# Shaping a nanobody against a bacterial TIR domain

The target is a CD-NTase-associated protein 12/Pycsar effector protein TIR domain-containing protein from an unclassified member of the candidate division Zixibacteria. The sequence used here may be just one domain of it.

Target sequence: MAKVFIIHSKGHFDKAMKLAAELEAQGHTVYVPLRDTDQTGTIDQICESNKKAMMGCDEVRVIWDGTSHGVIFDVGMAFALGKKIKTEYVNEKSIKDLIKGLGSN

The site spans helices, a strand and a charged loop. Facing it is a nanobody (VHH) of 121 residues, with three binding loops, CDR1, CDR2 and CDR3, carried on a framework.

Starting binder: QVQLVESGGGLVQAGGSLRLSCAASGFAEKITNMHWYRQAPGKEREWVAAIMSKIPQMHYADSVKGRFTISRDNAKNTVYLQMNSLKPEDTAVYYCNVKEKEDPPDKYRYWGQGTQVTVSS

A model of the two together, with the target as the first chain:
């Protein structure tokens, strides 16, 4: 059982929810930002909530679309926090090419 | 007292349609996000669709895109799942799920009892 944070873009919420359901069925606790962070707050409040949730997680899963600046920002945060990162791909461009050597697959 | 009641399940031939309902009552705060899940015998529960408060509001698993439509009637506090072009692999117990605003992911998730959908070939 692990606490898992899913990094995703807004356009890939469906893939984040699919992954979350799979992990939850295996007994993991999963944080999905678009589902679980109060989206009515300021940008600073949303970022702070996501940071706190990520700090409390054992690992981070990344749904990479090749272009999202928000995903890149959150991956940088996960790296700075020393989190174990695993990449889930949505297109040909791989986040591995970006963060090779950080423990990502 | 929080309650979620699913209805509309049944037996249908492949290619047919069903409309599921999830009526929510007893929630202290406005329900903004509702989800449908399903679980087939011997399989893990899987996510099917969501209706969210922010645009884009409707989200679907790849396996049901183009066939299922989620919708909401705010006056009745009810969410619907219109299921068209049903296939035998859609056979499952369908559950609705809500989370009150600002709850942690491992707390205050509410589930209905489920409604059986059986699609015969």
């Amino acid at each position: 059982m692990a606490k898992v944070f899913i990094i995703h873009s807004k356009g890939h919420f469906d893939k984040a929810m699919k992954l979350a359901a799979e992990l939850e069925a295996q007994g993991h606790t999963v944080y999905v930002p678009l589902r679980d962070t109060d989206q009515t707050g300021t940008i600073d409040q949303i970022c702070e909530s996501n940071k706190k949730a990520m700090m409390g997680c054992d690992e981070v899963r990344v749904i990479w679309d090749g272009t999202s600046h928000g995903v890149i920002f959150d991956v940088g945060m996960a790296f700075a926090l020393g989190k174990k990162i695993k990449t889930e791909y949505v297109n040909e461009k791989s986040i591995k090419d970006l963060i090779k050597g950080l423990g990502s697959n | 007292q929080v309650q979620l009641v699913e209805s509309g399940g049944g037996l249908v031939q492949a290619g047919g349609s069903l409309r599921l309902s999830c009526a929510a009552s007893g929630f202290a705060e406005k329900i903004t996000n509702m989800h449908w899940y399903r679980q087939a015998p011997g399989k893990e529960r899987e996510w099917v669709a969501a209706i969210m408060s922010k645009i884009p509001q409707m989200h679907y698993a790849d396996s049901v895109k183009g066939r299922f439509t989620i919708s909401r009637d705010n006056a009745k506090n009810t969410v619907y799942l219109q299921m068209n072009s049903l296939k035998p692999e859609d056979t499952a117990v369908y559950y609705c799920n809500v989370k009150e605003k600002e709850d942690p992911p491992d707390k205050y998730r509410y589930w209905g009892q489920g409604t059986q959908v059986t699609v015969s070939s």

Numbering runs sequentially along each chain and follows no antibody scheme. On the target, helical residues Phe13 and Met17 offer nonpolar surface, Thr29 and Tyr31 lie on the strand, and the stretch from Leu34 to Gln39 places positive Arg35 beside negative Asp36 and Asp38. At the outset, the binder's Met52 and His59 rest against target Phe13, and its His35 and Trp47 against target Met17. In CDR3, Lys99 forms a salt bridge with target Asp36, and Pro105 lies on target Tyr31.

All structures and outcomes here are predictions from a structural model, plausible but not verified by measurement. Each step mutates the best design so far, and its mutations carry forward only if the variant ranks higher.

## CDR1 and CDR3 around the acidic loop

Step 1 introduces p.Thr32Arg + p.Lys99Arg, and predicted affinity rises. In CDR1, Thr32 has no lasting contact, whereas Arg32 reaches the target's loop, forming a salt bridge with Asp38 and a hydrogen bond to Thr40. In CDR3, Arg99 preserves the salt bridge to target Asp36, lies against that residue and hydrogen-bonds to its backbone. Binder Asn33 also gains a bond to the backbone of target Arg35, while binder Asp106 leaves target Thr29.

Arginine is long, positive and rich in hydrogen-bond donors, which plausibly suits an acidic loop with accessible backbone carbonyls. Neither mutation can be credited alone, and both carry forward.

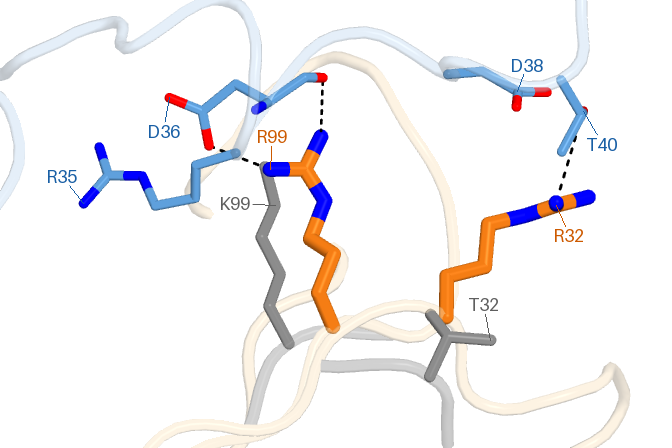
The mutations p.Thr32Arg + p.Lys99Arg, with old side chains in gray, new ones in orange, and target Arg35, Asp36, Asp38 and Thr40 in blue. Only one of the repeated predictions is pictured each time, with dashes for its possible hydrogen bonds; the text goes by what most predictions agree on, which may be fewer bonds.

Step 2 tries p.Pro104Ile + p.Pro105Leu + p.Lys107Phe in CDR3, and the variant ranks far lower. Beforehand, Pro105 sits against target Tyr31 and Asp36, while the other two residues have no settled partner. The variant cannot be placed reliably on the target, so its contacts are unknown. Proline restricts the backbone, and removing two adjacent ones may loosen the loop, though that is only an inference.

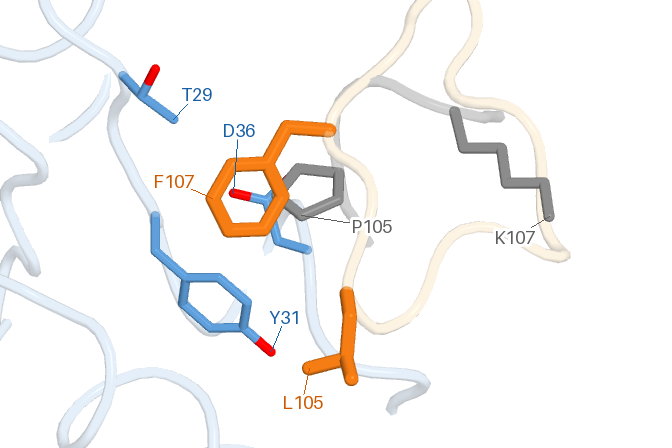
The mutations p.Pro105Leu + p.Lys107Phe, overlaid on the earlier design's pose near target Thr29, Tyr31 and Asp36.

With p.Arg99Asn + p.Glu102Asp, step 3 leaves predicted affinity about level. Binder Asn99 gives up arginine's interactions with target Asp36 and only grazes target Arg35. Binder Asp102, like the glutamate before it, sits near the like charge of target Asp38, but it also bonds to that residue's backbone and extends its contact to target Asp36 and Thr37. A gain at one position may offset a loss at the other. Neither mutation is kept.

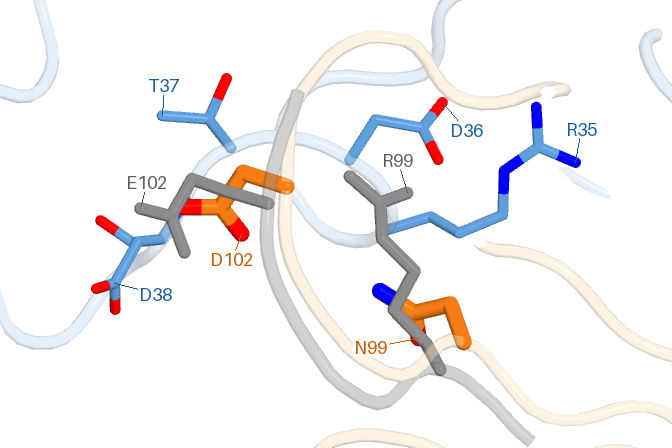
The mutations p.Arg99Asn + p.Glu102Asp beside target Arg35, Asp36, Thr37 and Asp38.

## The helical face and the neighboring strand

In step 4, p.Asn33Trp + p.Gln57Glu is predicted to boost binding. Where Asn33 in CDR1 bonds to the backbone of target Arg35, Trp33 lies against target Phe13 and Arg35 and bonds to the backbone of target Leu34. Tryptophan combines a broad ring with a hydrogen-bond donor, which seems apt for this mixed surface. In CDR2, the previously unengaged position 57 gains a salt bridge to target Lys10.

The surroundings adjust too. Binder Arg99 shifts its packing from target Asp36 to Arg35, binder His35 leaves target Arg35, and binder Met52 leaves target Phe13. Both mutations join the best design so far.

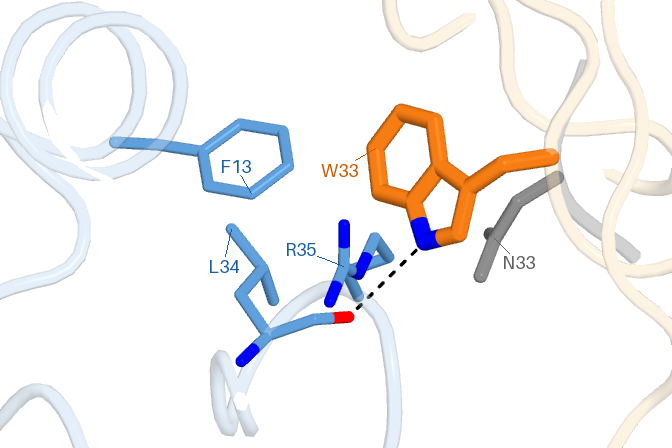
The mutation p.Asn33Trp among target Phe13, Leu34 and Arg35.

Step 5 makes p.Pro105Leu + p.Arg109His, and the ranking hardly moves. Binder Pro105 lies on the target strand at Val30 and Tyr31, whereas Leu105 only brushes target Thr29. Arg109, also in CDR3, forms a salt bridge with target Glu24 but sits close to positive target Arg35. Histidine loses both the attraction and the repulsion, which may roughly cancel. Binder Lys65 also comes near the like charge of target Lys15. The variant is set aside.

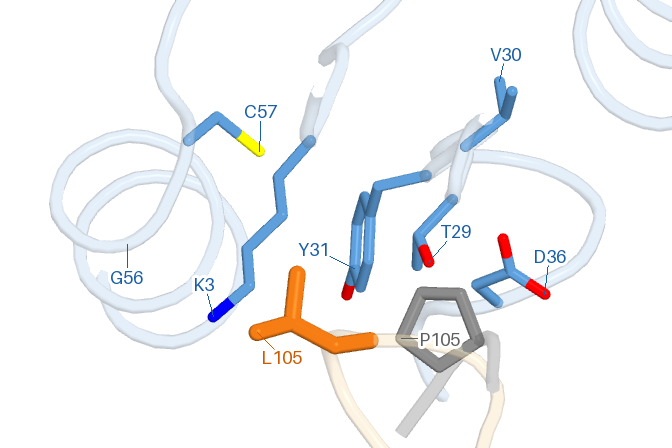
The mutation p.Pro105Leu, with target residues including Thr29, Val30 and Tyr31.

Predicted affinity falls sharply in step 6, with p.Arg32Lys + p.His59Lys. In the best design so far, Arg32 now makes only glancing contact with target Leu34, Arg35, Thr37 and Asp38, and His59 in CDR2 rests on target Phe13. The variant has no dependable placement. Lysine keeps arginine's charge but has fewer ways to donate hydrogen bonds, and it lacks histidine's ring, so either mutation could be responsible.

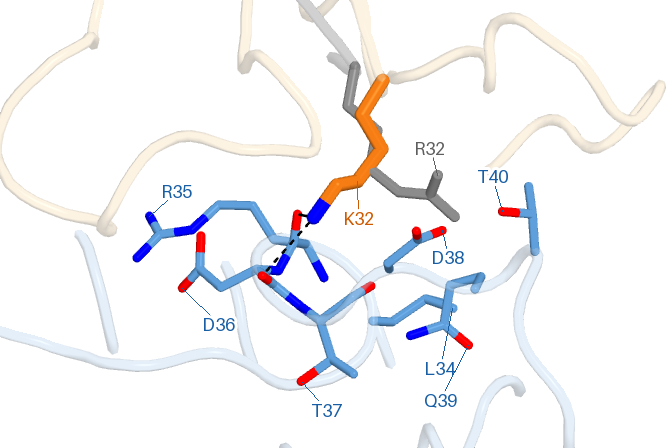
The mutation p.Arg32Lys beside the target stretch from Leu34 to Thr40.

Step 7, p.Trp33Phe + p.Arg109Glu, is disfavored by the calculation. Binder Phe33 still covers target Phe13 and Arg35, but its ring has no donor, and the bond to the backbone of target Leu34 disappears. Binder Glu109 finds no regular partner in place of target Glu24, and binder Glu102 moves away from target Asp38. The missing hydrogen bond is a reasonable suspect, although the simultaneous charge reversal prevents a firm assignment.

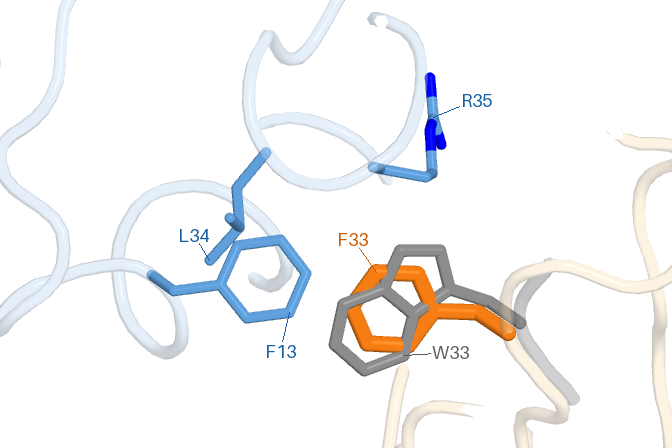
The mutation p.Trp33Phe with target Phe13, Leu34 and Arg35.

Step 8 pairs p.Glu102Leu + p.Pro105Leu, and the modelled interaction is about as strong as before. Binder Leu102 replaces a like-charge approach to target Asp38 with simple packing, while Leu105 loses proline's hold on target Val30 and Tyr31. The effects may balance, or both may be small. The best design so far stays unchanged.

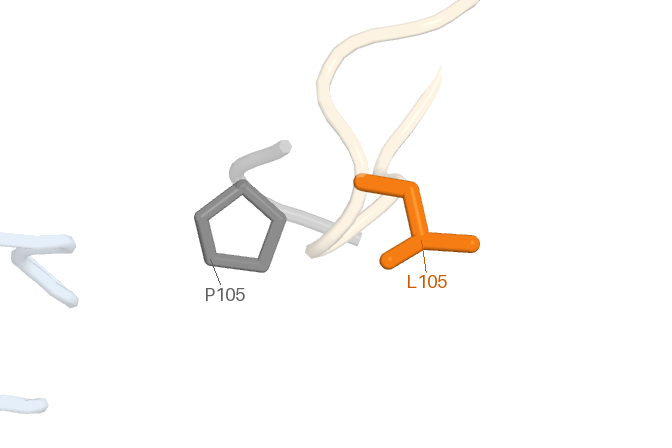
The mutation p.Pro105Leu, with the old binder overlaid on the new pose and no target residue near enough to draw.

For p.His35Phe + p.Arg109Met in step 9, the calculation shows no clear preference. In CDR1, Phe35 keeps histidine's contact with target Met17 and also reaches target Arg35. Binder Met109 drops arginine's interactions with target Glu24 and Arg35 without replacing them. Binder position 35 appears to accept another ring, but neither mutation is adopted.

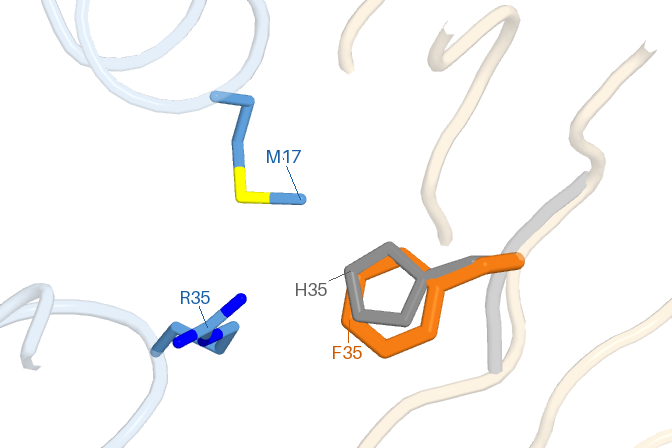
The mutation p.His35Phe next to target Met17 and Arg35.

Step 10 brings in p.His35Glu + p.Arg99Asp, and the modelled interaction gets much weaker. Binder His35 rests on target Met17, and binder Arg99 leans on target Arg35 while pairing with target Asp36. No trustworthy arrangement emerges for their replacements. If the binder stayed put, one carboxylate would face a nonpolar methionine and the other an aspartate, and both situations would probably be costly.

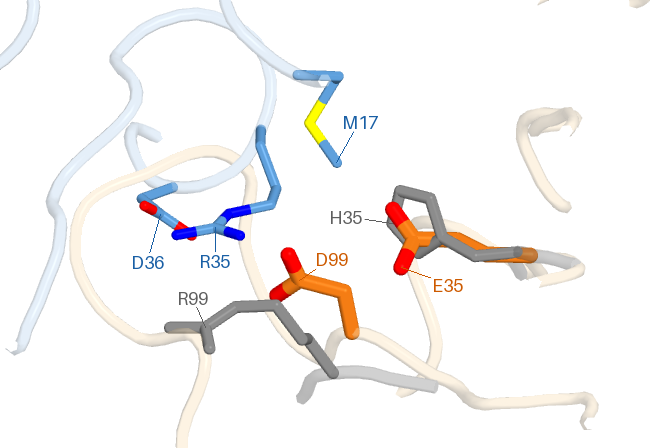
The mutations p.His35Glu + p.Arg99Asp, overlaid on the earlier design's pose beside target Met17, Arg35 and Asp36.

In step 11, p.Pro105Leu + p.Lys107Phe ranks about even with the best design so far. Binder Leu105 touches target Tyr31 and Ala53, where proline touches Val30 and Tyr31. Binder Phe107 meets target Asp36, where lysine has no lasting contact. The like-charge approaches of binder Glu102 and Arg109 also disappear. These apparent gains bring no net benefit, which the contacts do not explain, and the pair is not kept. Unlike step 2, this variant retains Pro104, although it also carries the mutations of step 4.

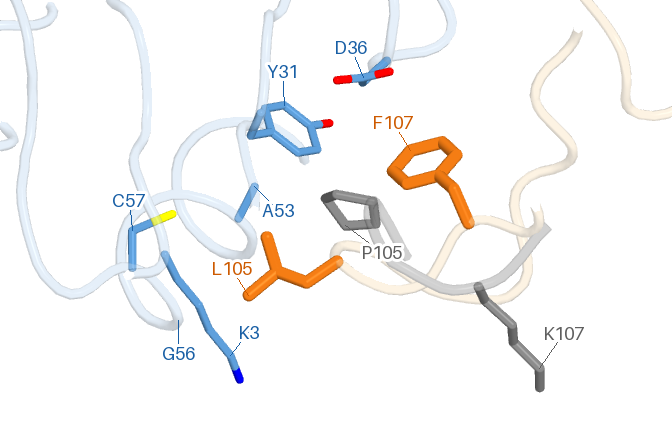
The mutations p.Pro105Leu + p.Lys107Phe near target Tyr31, Asp36 and Ala53, with the old binder overlaid on the new pose.

## Along the target's Leu34 to Asp38 stretch

Step 12 tests p.Arg32Leu + p.Pro105Leu, and predicted affinity falls a long way. Binder Arg32 skims target Leu34, Arg35, Thr37 and Asp38, whereas Leu32 settles against Asp38 alone. Binder Leu105 trades target Val30 and Tyr31 for faint contact with Lys3 and Thr29. A new salt bridge from binder Lys101 to target Asp38 does not compensate. Because Leu105 is tolerated in steps 5, 8 and 11, suspicion falls on the loss of Arg32, light though its contacts look.

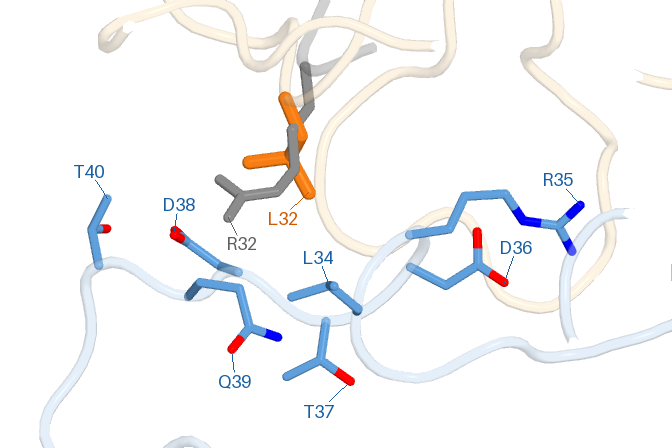
The mutation p.Arg32Leu alongside target residues Leu34 through Thr40.

The combination in step 13, p.Trp33Leu + p.Arg99Trp, is predicted to diminish binding greatly. The model cannot settle on a position for this variant, so only the old contacts offer clues. Leucine lacks the flat ring that binder Trp33 lays on target Phe13 and Arg35, along with its donor for the backbone of target Leu34. Tryptophan at binder position 99 adds bulk and cannot form a salt bridge with target Asp36. Either change could matter.

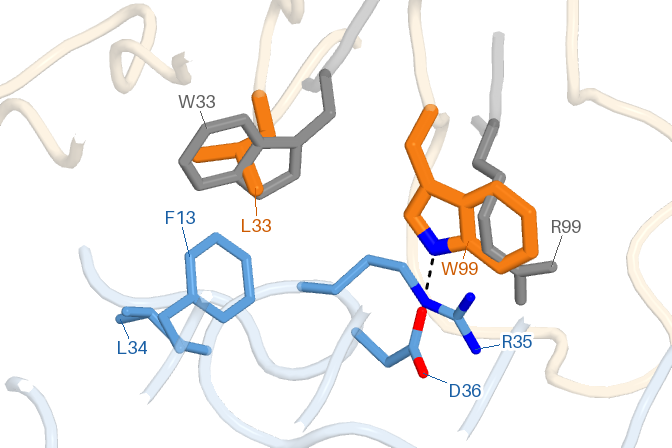
The mutations p.Trp33Leu + p.Arg99Trp with target Phe13, Leu34, Arg35 and Asp36.

Step 14, p.Arg32Leu + p.Asp106Glu, is strongly disfavored by the calculation. Binder Leu32 only grazes target Arg35, Thr37 and Asp38, and Glu106 in CDR3 keeps little of aspartate's contact with target Thr29. Binder Lys101 again pairs with target Asp38 as binder Glu102 moves off it, and binder Arg109 leaves target Glu24 and Arg35. Leu32 now accompanies a large drop with two different partners, strengthening the inference that arginine's charge or hydrogen bonding matters here.

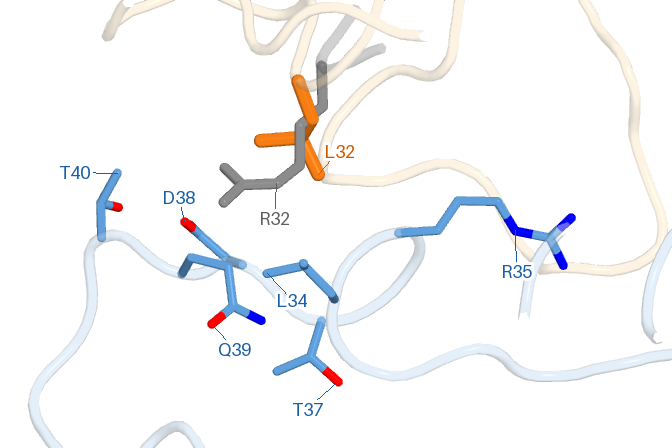
The mutation p.Arg32Leu, with target residues including Arg35, Thr37 and Asp38.

## CDR3 and the edges of the site

Little changes in predicted affinity with step 15, p.Glu102Leu + p.Pro104Ile. Binder Leu102 again exchanges a like-charge approach to target Asp38 for packing, and neither proline nor isoleucine at binder position 104 engages the target consistently. Together with step 8, this suggests that Glu102 costs little. Both mutations are left behind.

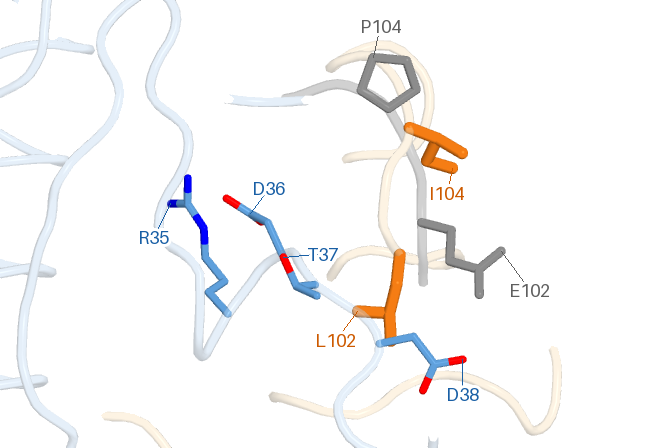
The mutations p.Glu102Leu + p.Pro104Ile with target Arg35, Asp36, Thr37 and Asp38.

Step 16 combines p.Glu57Trp + p.Asp106Thr + p.Arg109His, and the modelled interaction gets weaker. Binder Trp57 lies against target Lys10 and Leu34 but forfeits glutamate's salt bridge to that lysine. Binder Thr106 leaves target Thr29 and merely brushes target Asp36, His109 has no stable partner, and Glu102 draws away from target Asp38. Since His109 is tolerated in step 5, binder positions 57 and 106 are the likelier causes, but they cannot be separated.

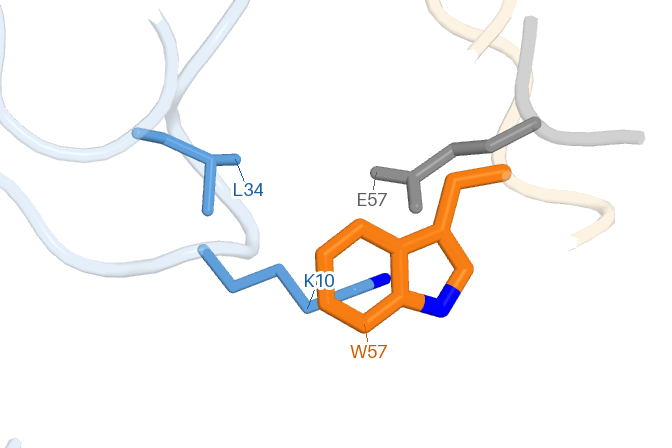
The mutation p.Glu57Trp beside target Lys10 and Leu34.

With p.Arg32Gly + p.Arg109Tyr, the variant of step 17 ranks lower. Neither new residue holds a contact, so the light touch along the target's loop and the salt bridge to target Glu24 both go. Binder Pro105 also leaves target Tyr31, while Lys101 pairs with target Asp38 and Glu102 moves away from it. The result again fits a role for Arg32. The drop is smaller than in the lysine and leucine variants, but differing companion mutations prevent a direct comparison.

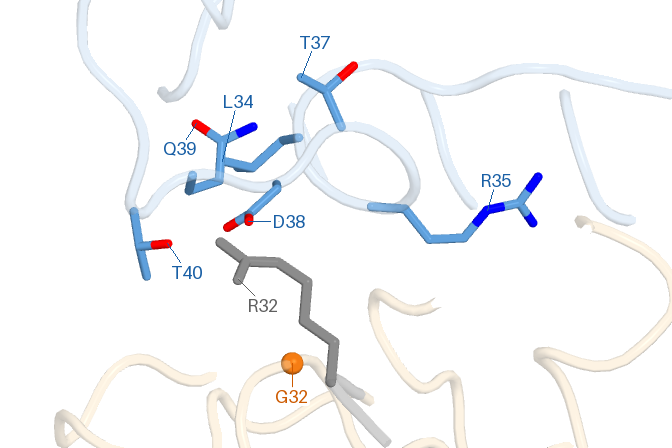
The mutation p.Arg32Gly, with target residues including Leu34, Arg35, Thr37 and Asp38.

Step 18 makes p.Pro104Ile + p.Lys107Phe + p.Arg109Asn, and predicted affinity rises. Two previously unengaged CDR3 positions find partners: Ile104 rests on the target helix at Lys52 and Ala53, and Phe107 on target Tyr31 and Asp36. Binder Asn109 gives up both the attraction to target Glu24 and the repulsion from target Arg35. Elsewhere in the binder, Pro105 gains target Ala53, His35 regains target Arg35, Arg32 bonds to the backbone of target Thr37, and Glu102 leaves target Asp38.

Ile104 and Phe107 bring no advance in their earlier combinations. They may work together when Pro105 remains to shape the loop, as it does not in step 2, but Asn109 may also contribute. All three mutations are kept.

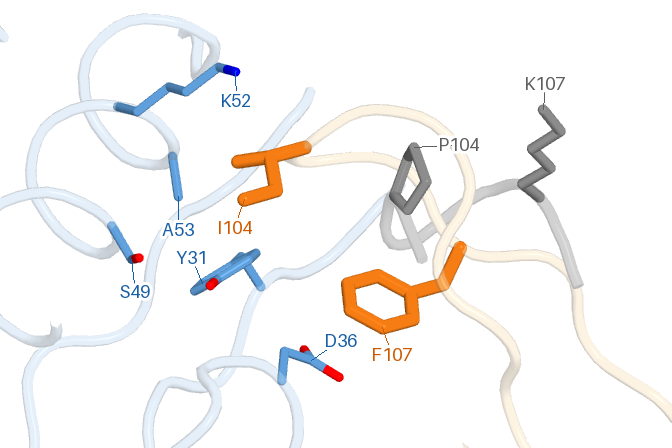
The mutations p.Pro104Ile + p.Lys107Phe near target Tyr31, Asp36, Ser49, Lys52 and Ala53, with the old binder overlaid on the new pose.

## The whole interface

The best design overall comes from step 18 and carries p.Thr32Arg + p.Asn33Trp + p.Gln57Glu + p.Lys99Arg + p.Pro104Ile + p.Lys107Phe + p.Arg109Asn. It ranks far higher than the starting binder, and its interface is predicted with confidence.

Final binder: QVQLVESGGGLVQAGGSLRLSCAASGFAEKIRWMHWYRQAPGKEREWVAAIMSKIPEMHYADSVKGRFTISRDNAKNTVYLQMNSLKPEDTAVYYCNVREKEDIPDFYNYWGQGTQVTVSS

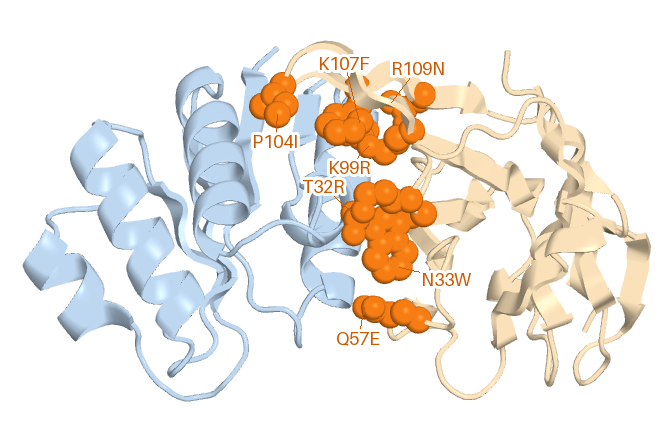
The whole final complex, with the target in pale blue, the binder in pale orange, and side chains that differ from the start as orange spheres.

Along the target's Leu34 to Asp38 stretch, the predictions favor hydrogen-bond donors that reach the backbone. Binder Arg32 ends up bonding to the backbone of target Leu34, Arg35 and Thr37, and every variant that replaces it ranks lower. Binder Trp33 adds a donor for target Leu34 and a broad ring for target Phe13 and Arg35. Binder Arg99 pairs with target Glu24 and Asp36, although asparagine there is tolerated alongside Asp102 in an earlier design.

On the helical face, the favored design presents rings: His35 and Trp47 against target Met17, and His59 against target Phe13. Framework Lys65 keeps its salt bridge to target Asp14. Binder Glu57 is less certain, since it is never changed alone and its bridge to target Lys10 is not among the final contacts. In CDR3, the predictions favor a nonpolar patch of Ile104, Pro105 and Phe107 over target Tyr31 and the helix around target Ala53, with Asp106 pairing with target Lys3. Binder positions 102 and 109 appear more permissive.

The calculation disfavors combinations that remove binder Arg32, shrink Trp33, put acids at both positions 35 and 99, or replace Pro104 and Pro105 together. Lysine at binder position 59 and tryptophan at 57 or 99 also appear only in lower-ranking variants and are best avoided, although their individual effects remain unresolved.